Client: The target is D-ribose pyranase: MKTKGILHNDLSREVARLGHGDMLVITDRGFPFPRHENTVCIDVSVGRNLPRFVDVVKVVLEELEIEKVIIANETKTVSPHIYAELKEVISKVKNKGNDIVEENIPHPEFKDLVLNGALQGKEVKVFVKTGEFTPYANIILVSGVDF

My starting binder is: QYYYEYYQQVAQELYQFFYENRGSPYVEQYLYEFLYEELGEEYEELAKVMAEDMVDAAEEFLYEDGEEEGREYGIEYIFGNFLFVARVQAERNQ

Folding the sequences together gives this model.
Amino acid sequence: MKTKGILHNDLSREVARLGHGDMLVITDRGFPFPRHENTVCIDVSVGRNLPRFVDVVKVVLEELEIEKVIIANETKTVSPHIYAELKEVISKVKNKGNDIVEENIPHPEFKDLVLNGALQGKEVKVFVKTGEFTPYANIILVSGVDF
Amino acid sequence: QYYYEYYQQVAQELYQFFYENRGSPYVEQYLYEFLYEELGEEYEELAKVMAEDMVDAAEEFLYEDGEEEGREYGIEYIFGNFLFVARVQAERNQ
Repeated sequence: MKTKGILHNDLSREVARLGHGDMLVITDRGFPFPRHENTVCIDVSVGRNLPRFVDVVKVVLEELEIEKVIIANETKTVSPHIYAELKEVISKVKNKGNDIVEENIPHPEFKDLVLNGALQGKEVKVFVKTGEFTPYANIILVSGVDF
Repeated sequence: QYYYEYYQQVAQELYQFFYENRGSPYVEQYLYEFLYEELGEEYEELAKVMAEDMVDAAEEFLYEDGEEEGREYGIEYIFGNFLFVARVQAERNQ
């Protein structure tokens, strides 16, 4: 029985397929799905606030090396407790001495990148919707290298 | 506190407003004007962002008549946006 890391079959598969610079998006429940098939969409919602956004981020970061995170400016302003929890989770990630860069952009740019970026040739590979009911609980994880 | 209860009622009324005016091009503008009035000039850009996002989220949570569980989810998500508004109002009126 697998007892560590990502237990969700499709999510584990898609994380294993990510290459350097590929983007994996994790969102709250209210964030709309991309309306195309160029991004693999995975809904992990079980119920209201189940799973919570930050818990999904934590589990993914156990198996994904990242070099950058992209967070909307509005996450810090509107949902500061989510932002604080997110910073705590990221601070505990054990990279090989490399700093994780945080990029902050306006939410309209964040949403356009997530929903339409793959149609524009950007590497938006995976979209994961959680059961989180807090608005602006969203992040883009940019895959790095472990060497 | 007073603002918490007030904005809970606002969220219920907004859900009903979104439901009744589904598809209207004016829903986002109305919500922006309401948020601008509540938050003030310093949050004008945020009010625009919040209005657009709440309309988009409402499209995810609006349910058929009689689906009380879906309605409850939609109201709760809308109210989550108003926790910030409640905090701003409470700080201004201390």

Consultant: All structures and binding effects here are computational predictions, with no experimental measurements behind them.

Client: The first trial makes two swaps in the binder, V49I and N81H. V49, in helix 3, rests against target E74, H107 and P108, and N81, in helix 4, against target P135. What is your verdict: help, hindrance or neither?

Consultant: A predicted help, so this becomes the baseline. I49 keeps the same neighbours, while H81 adds target Y136 to its contact with P135. Slightly larger side chains may fill the interface better, though either swap could be responsible.

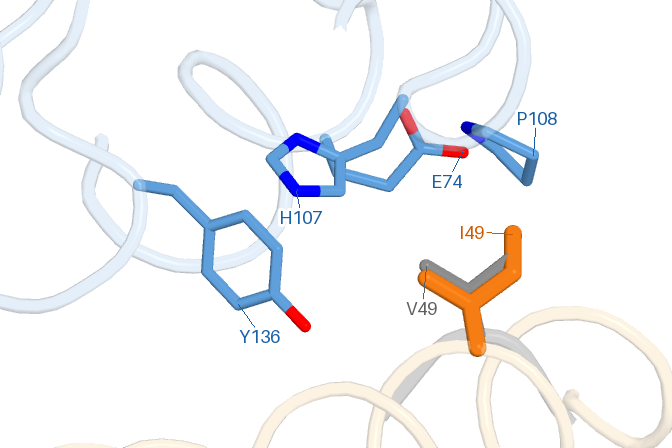
V49I beside target E74, H107, P108 and Y136, with the old side chain gray, the new one orange and target residues blue. Each close-up shows one of several predicted models, with close polar atoms joined by dashes; the text follows the consensus of the predictions, so the two can differ.

Client: Next come D53L and F84V. Binder D53 hydrogen-bonds to target H107 and Y136 and forms a salt bridge with K111; binder F84 lies against target T77 and V78. Is this a weaker binder?

Consultant: Yes, far weaker in the prediction, with no reliable bound arrangement. Leucine cannot make aspartate's polar bonds, and valine has much less reach than phenylalanine. Either loss could explain it.

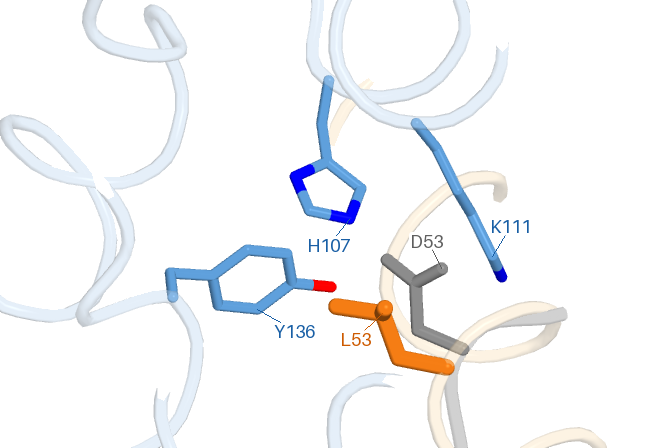
D53L laid onto the earlier design's pose, with target H107, K111 and Y136.

Client: Evaluate E76P with G80S, both in helix 4. Binder E76 pairs with target R48 and touches F133, while G80 only grazes target P135.

Consultant: Predicted affinity decreases. Neither new residue keeps a lasting hold on the target, and the binder shifts, trading some contacts for others. Proline removes the salt bridge and tends to disrupt helices, so I suspect it more, but serine is not cleared.

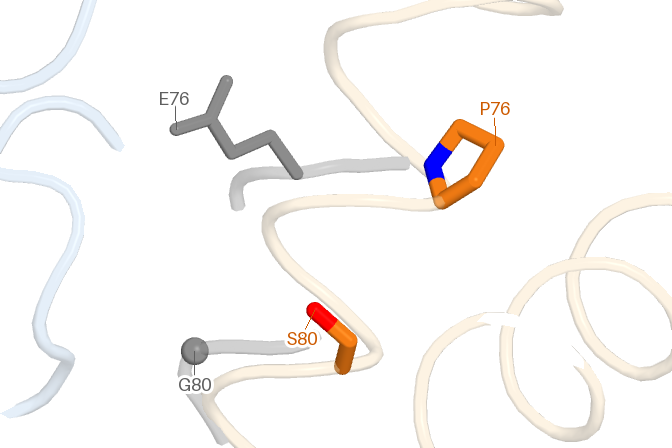
E76P and G80S, with the old binder laid onto the new pose and no target residue close enough to draw.

Client: What would you anticipate from I49W with F84V? Binder I49 meets target E74, H107 and P108, and F84 covers target T77 and V78.

Consultant: A steep predicted decline, and the model cannot place the binder with confidence. Tryptophan may be too bulky for a spot that accommodates valine and isoleucine. However, F84V appears in both collapses, so it could be the cause on its own.

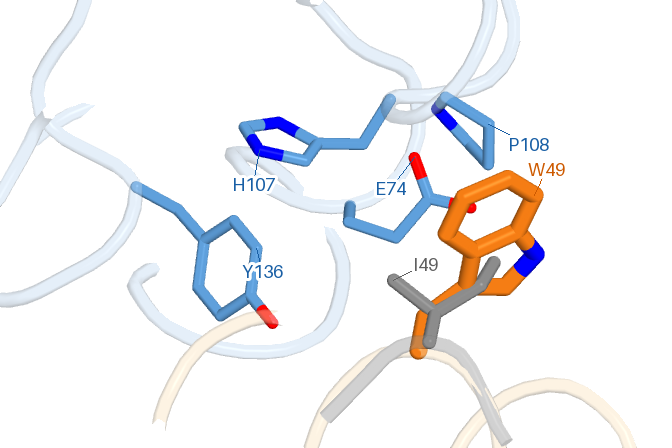
I49W laid onto the earlier design's pose, with target E74, H107, P108 and Y136.

Client: Binder D65, in helix 3, has no lasting contact with the target. Is D65Y a help, a hindrance or neither?

Consultant: A large predicted help, and the new baseline. Y65 hydrogen-bonds to target R29, probably because tyrosine reaches farther than aspartate. Its neighbours engage too: binder E60 bonds to the backbone of target F33, binder F61 touches target F133, and binder E64 pairs with target K129. This single swap seems to settle that whole stretch of helix.

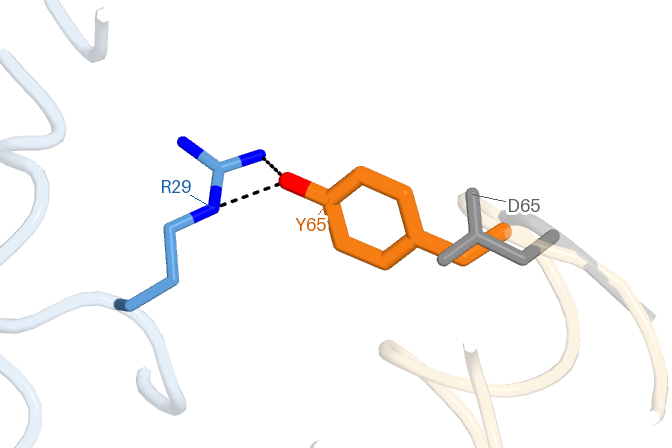
D65Y with target R29.

Client: Do D56T and E60L weaken binding? Binder D56 forms a salt bridge with target K111. E60 forms them with target R35 and K129, besides touching P32 and bonding to the F33 backbone.

Consultant: Predicted binding is about equivalent, so the baseline stays. T56 now touches target P32, and L60 touches target G30. Exposed salt bridges often contribute little because water competes for the charges, and the new contacts may cover the loss.

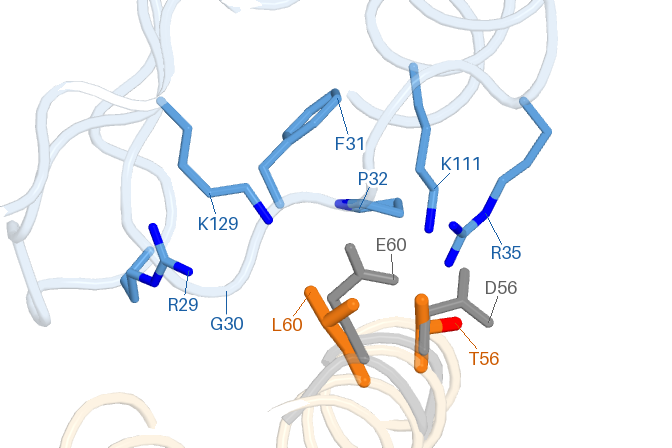
E60L and D56T with target R29, G30, F31, P32, R35, K111 and K129.

Client: Evaluate Y63E. Binder Y63, also in helix 3, just brushes target R35.

Consultant: No discernible effect on predicted affinity, and the swap is not kept. E63 does form a salt bridge with R35, but an extra charge pair at this edge apparently buys little.

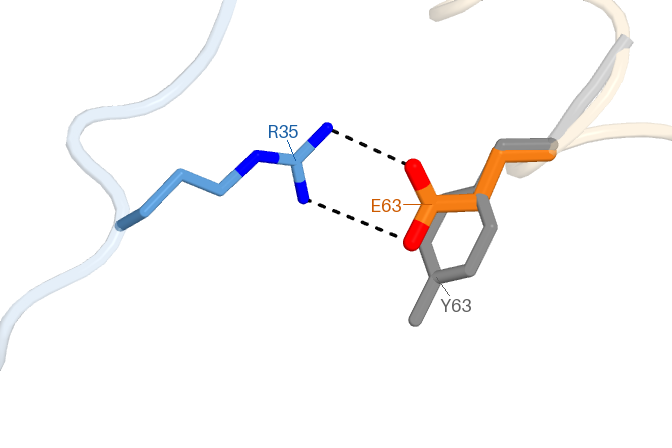
Y63E with target R35.

Client: What do you expect from F17Y in helix 1 with G74L in helix 4? Neither binder residue has a steady target contact.

Consultant: A predicted decline. The new residues make no steady target contact either, so the interface does not explain it. The added hydroxyl or the bulky leucine might disturb the binder's own fold.

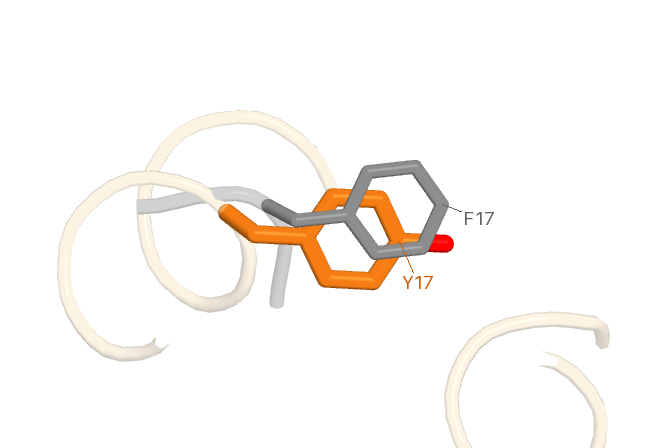
F17Y, with no target residue close enough to draw.

Client: Binder Y77, in helix 4, hydrogen-bonds to target D28 and nestles against D28, G30, F133 and P135. Your verdict on Y77F?

Consultant: Neither help nor hindrance, by prediction, so tyrosine stays. F77 loses the hydrogen bond but keeps those neighbours and adds target T134. That suggests the ring matters more than its hydroxyl.

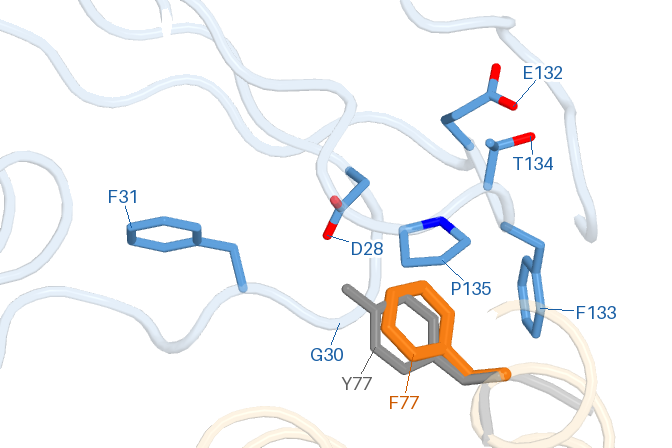
Y77F with target D28, G30, F31, E132, F133, T134 and P135.

Client: Do E60M and F84M make a weaker binder? The baseline's E60 engages target P32, F33, R35 and K129, and its F84 sits on target T77 and V78.

Consultant: Not weaker, just equivalent in the prediction, and neither is kept. M60 touches target G30, and M84 preserves both of phenylalanine's contacts. Binder M50 reaches target Y136, while binder E64 loses target K129. A long nonpolar side chain seems an adequate substitute at 84.

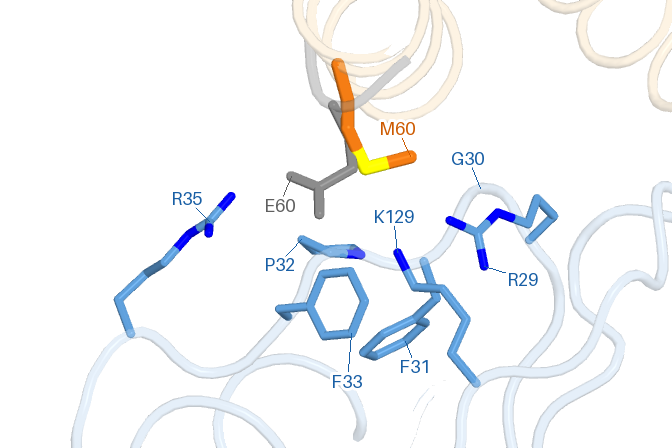
E60M with target R29, G30, F31, P32, F33, R35 and K129.

Client: Evaluate D53K with Y65Q. Binder D53 bonds to target H107, K111 and Y136, and binder Y65 to target R29.

Consultant: Predicted affinity decreases sharply, leaving no trustworthy docking. Lysine would put a positive charge beside K111, and glutamine may fall short of R29. The swap at 65 also removes the tyrosine that helped so much, so I cannot divide the blame.

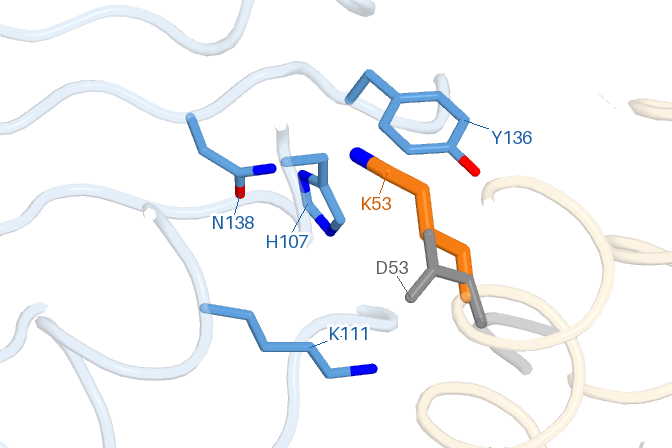
D53K laid onto the earlier design's pose, with target H107, K111, Y136 and N138.

Client: And what would you anticipate from E60Q with F84W? Again, these replace the binder's contacts with target P32, F33, R35 and K129, and with T77 and V78.

Consultant: Essentially no predicted change, so the baseline holds. Q60 keeps only P32. W84 retains both neighbours and hydrogen-bonds to the T77 backbone. Binder E64 loses target K129 and sits near the like-charged target D43, binder R87 leaves target P80, and binder E72 meets target R48. Gains and losses may cancel, but there is evidently room for a larger ring at 84.

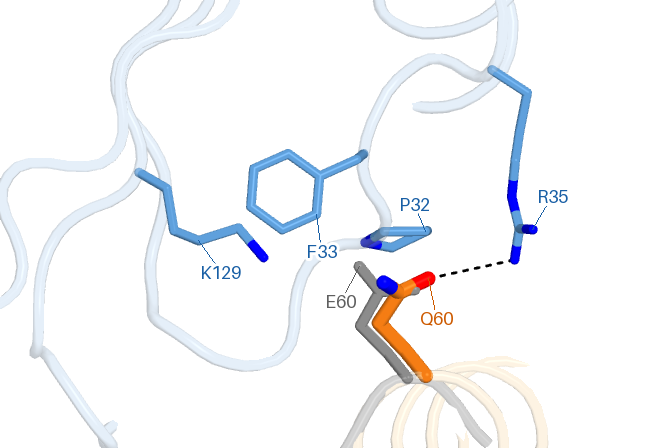
E60Q with target P32, F33, R35 and K129.

Client: Do D53E and F61W help, hinder or neither? Binder D53 ties into target H107, K111 and Y136, while binder F61 leans on target R29, G30 and F133.

Consultant: A severe predicted hindrance, with no dependable placement on the target. Glutamate keeps the charge, but its extra length may spoil the hydrogen-bond geometry. Alternatively, tryptophan may crowd the target loop at R29 and G30.

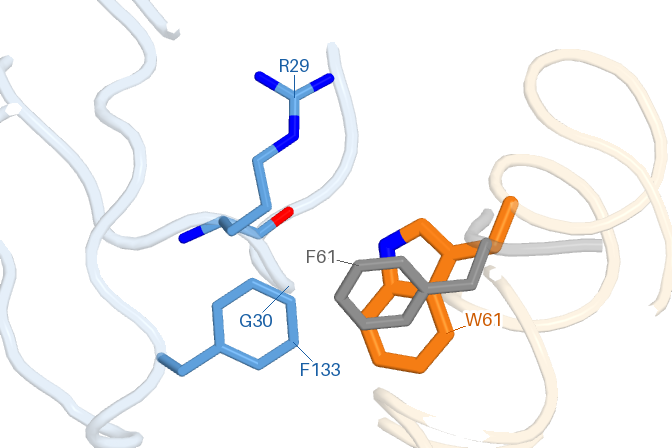
F61W laid onto the earlier design's pose, with target R29, G30 and F133.

Client: Is binding weaker with Y63V and F84R? Binder Y63 skims target R35, and F84 rests on target T77 and V78.

Consultant: Yes, predicted to be much weaker. V63 has no lasting target contact, R84 keeps only V78, and binder R87 loses target P80. New contacts from binder M50 to target V78 and binder H81 to target Y136 do not compensate. Since position 63 tolerates glutamate, the likelier cause is a charge on the largely nonpolar patch facing 84, although valine, a poor helix former, may contribute.

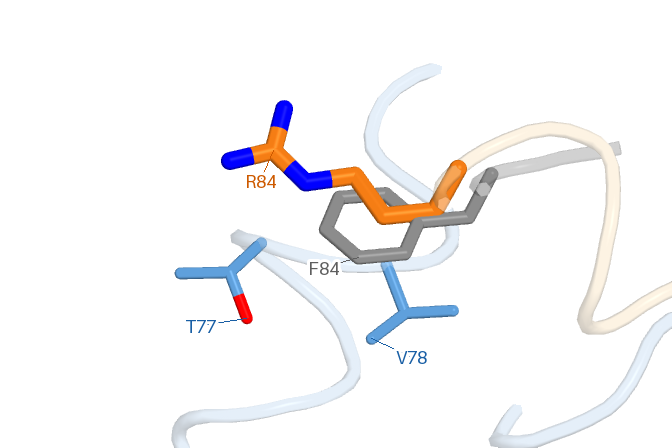
F84R with target T77 and V78.

Client: Evaluate G74A with G80Q. Binder G74 has no steady target contact, and G80 only grazes target P135.

Consultant: Predicted affinity increases, and both swaps join the baseline. Q80 settles against P135, while A74 still makes no lasting target contact. Binder M50 and D56 gain close contacts with target Y136 and K111, respectively. Replacing glycines may steady helix 4, but the earlier pairs containing G74L and G80S fared worse, so the replacement or its partner swap must matter too.

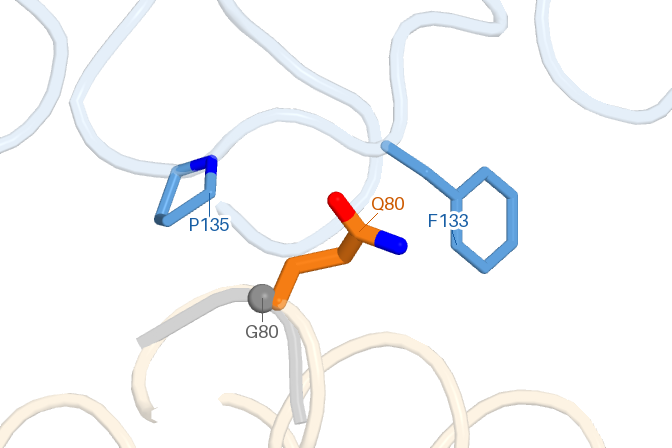
G80Q with target F133 and P135.

Client: Which design is best overall?

Consultant: That one, carrying V49I, D65Y, G74A, G80Q and N81H, is predicted to bind far better than the start, with a confidently modelled interface: QYYYEYYQQVAQELYQFFYENRGSPYVEQYLYEFLYEELGEEYEELAKIMAEDMVDAAEEFLYEYGEEEGREYAIEYIFQHFLFVARVQAERNQ

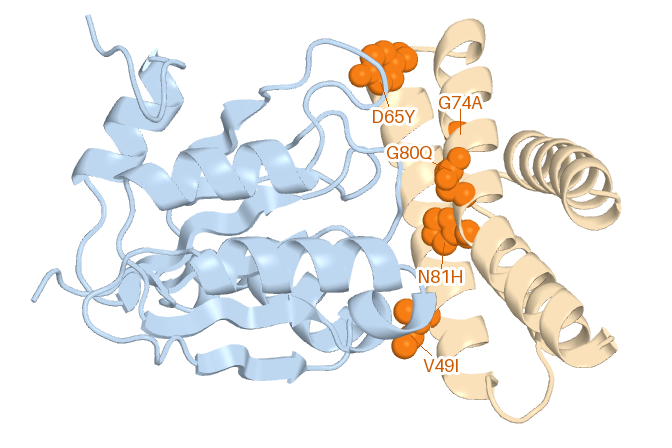
The whole final complex, with the target pale blue, the binder pale orange and side chains that differ from the start as orange spheres.

Client: So what does this target want from a binder?

Consultant: The predictions favor an interface carried by helices 3 and 4. On helix 3, they favor a medium nonpolar residue at 49 against target H107 and P108, aspartate at 53 for target H107, K111 and Y136, and phenylalanine at 61 beside target G30. Tyrosine at 65, reaching target R29, is the clearest single gain. Positions 56, 60 and 63 look forgiving.

On helix 4, they favor an aromatic ring at 77 against target F133 and P135, and a large, mostly nonpolar residue at 84 over target T77 and V78. Alanine at 74, glutamine at 80, histidine at 81 and the original glutamate at 76, paired with target R48, complete the preferred set.

They argue against replacing D53 or Y65, valine or arginine at 84, tryptophan at 49 or 61, proline at 76, and F17Y with G74L. All those warnings come from paired swaps, so the individual culprits remain inferences.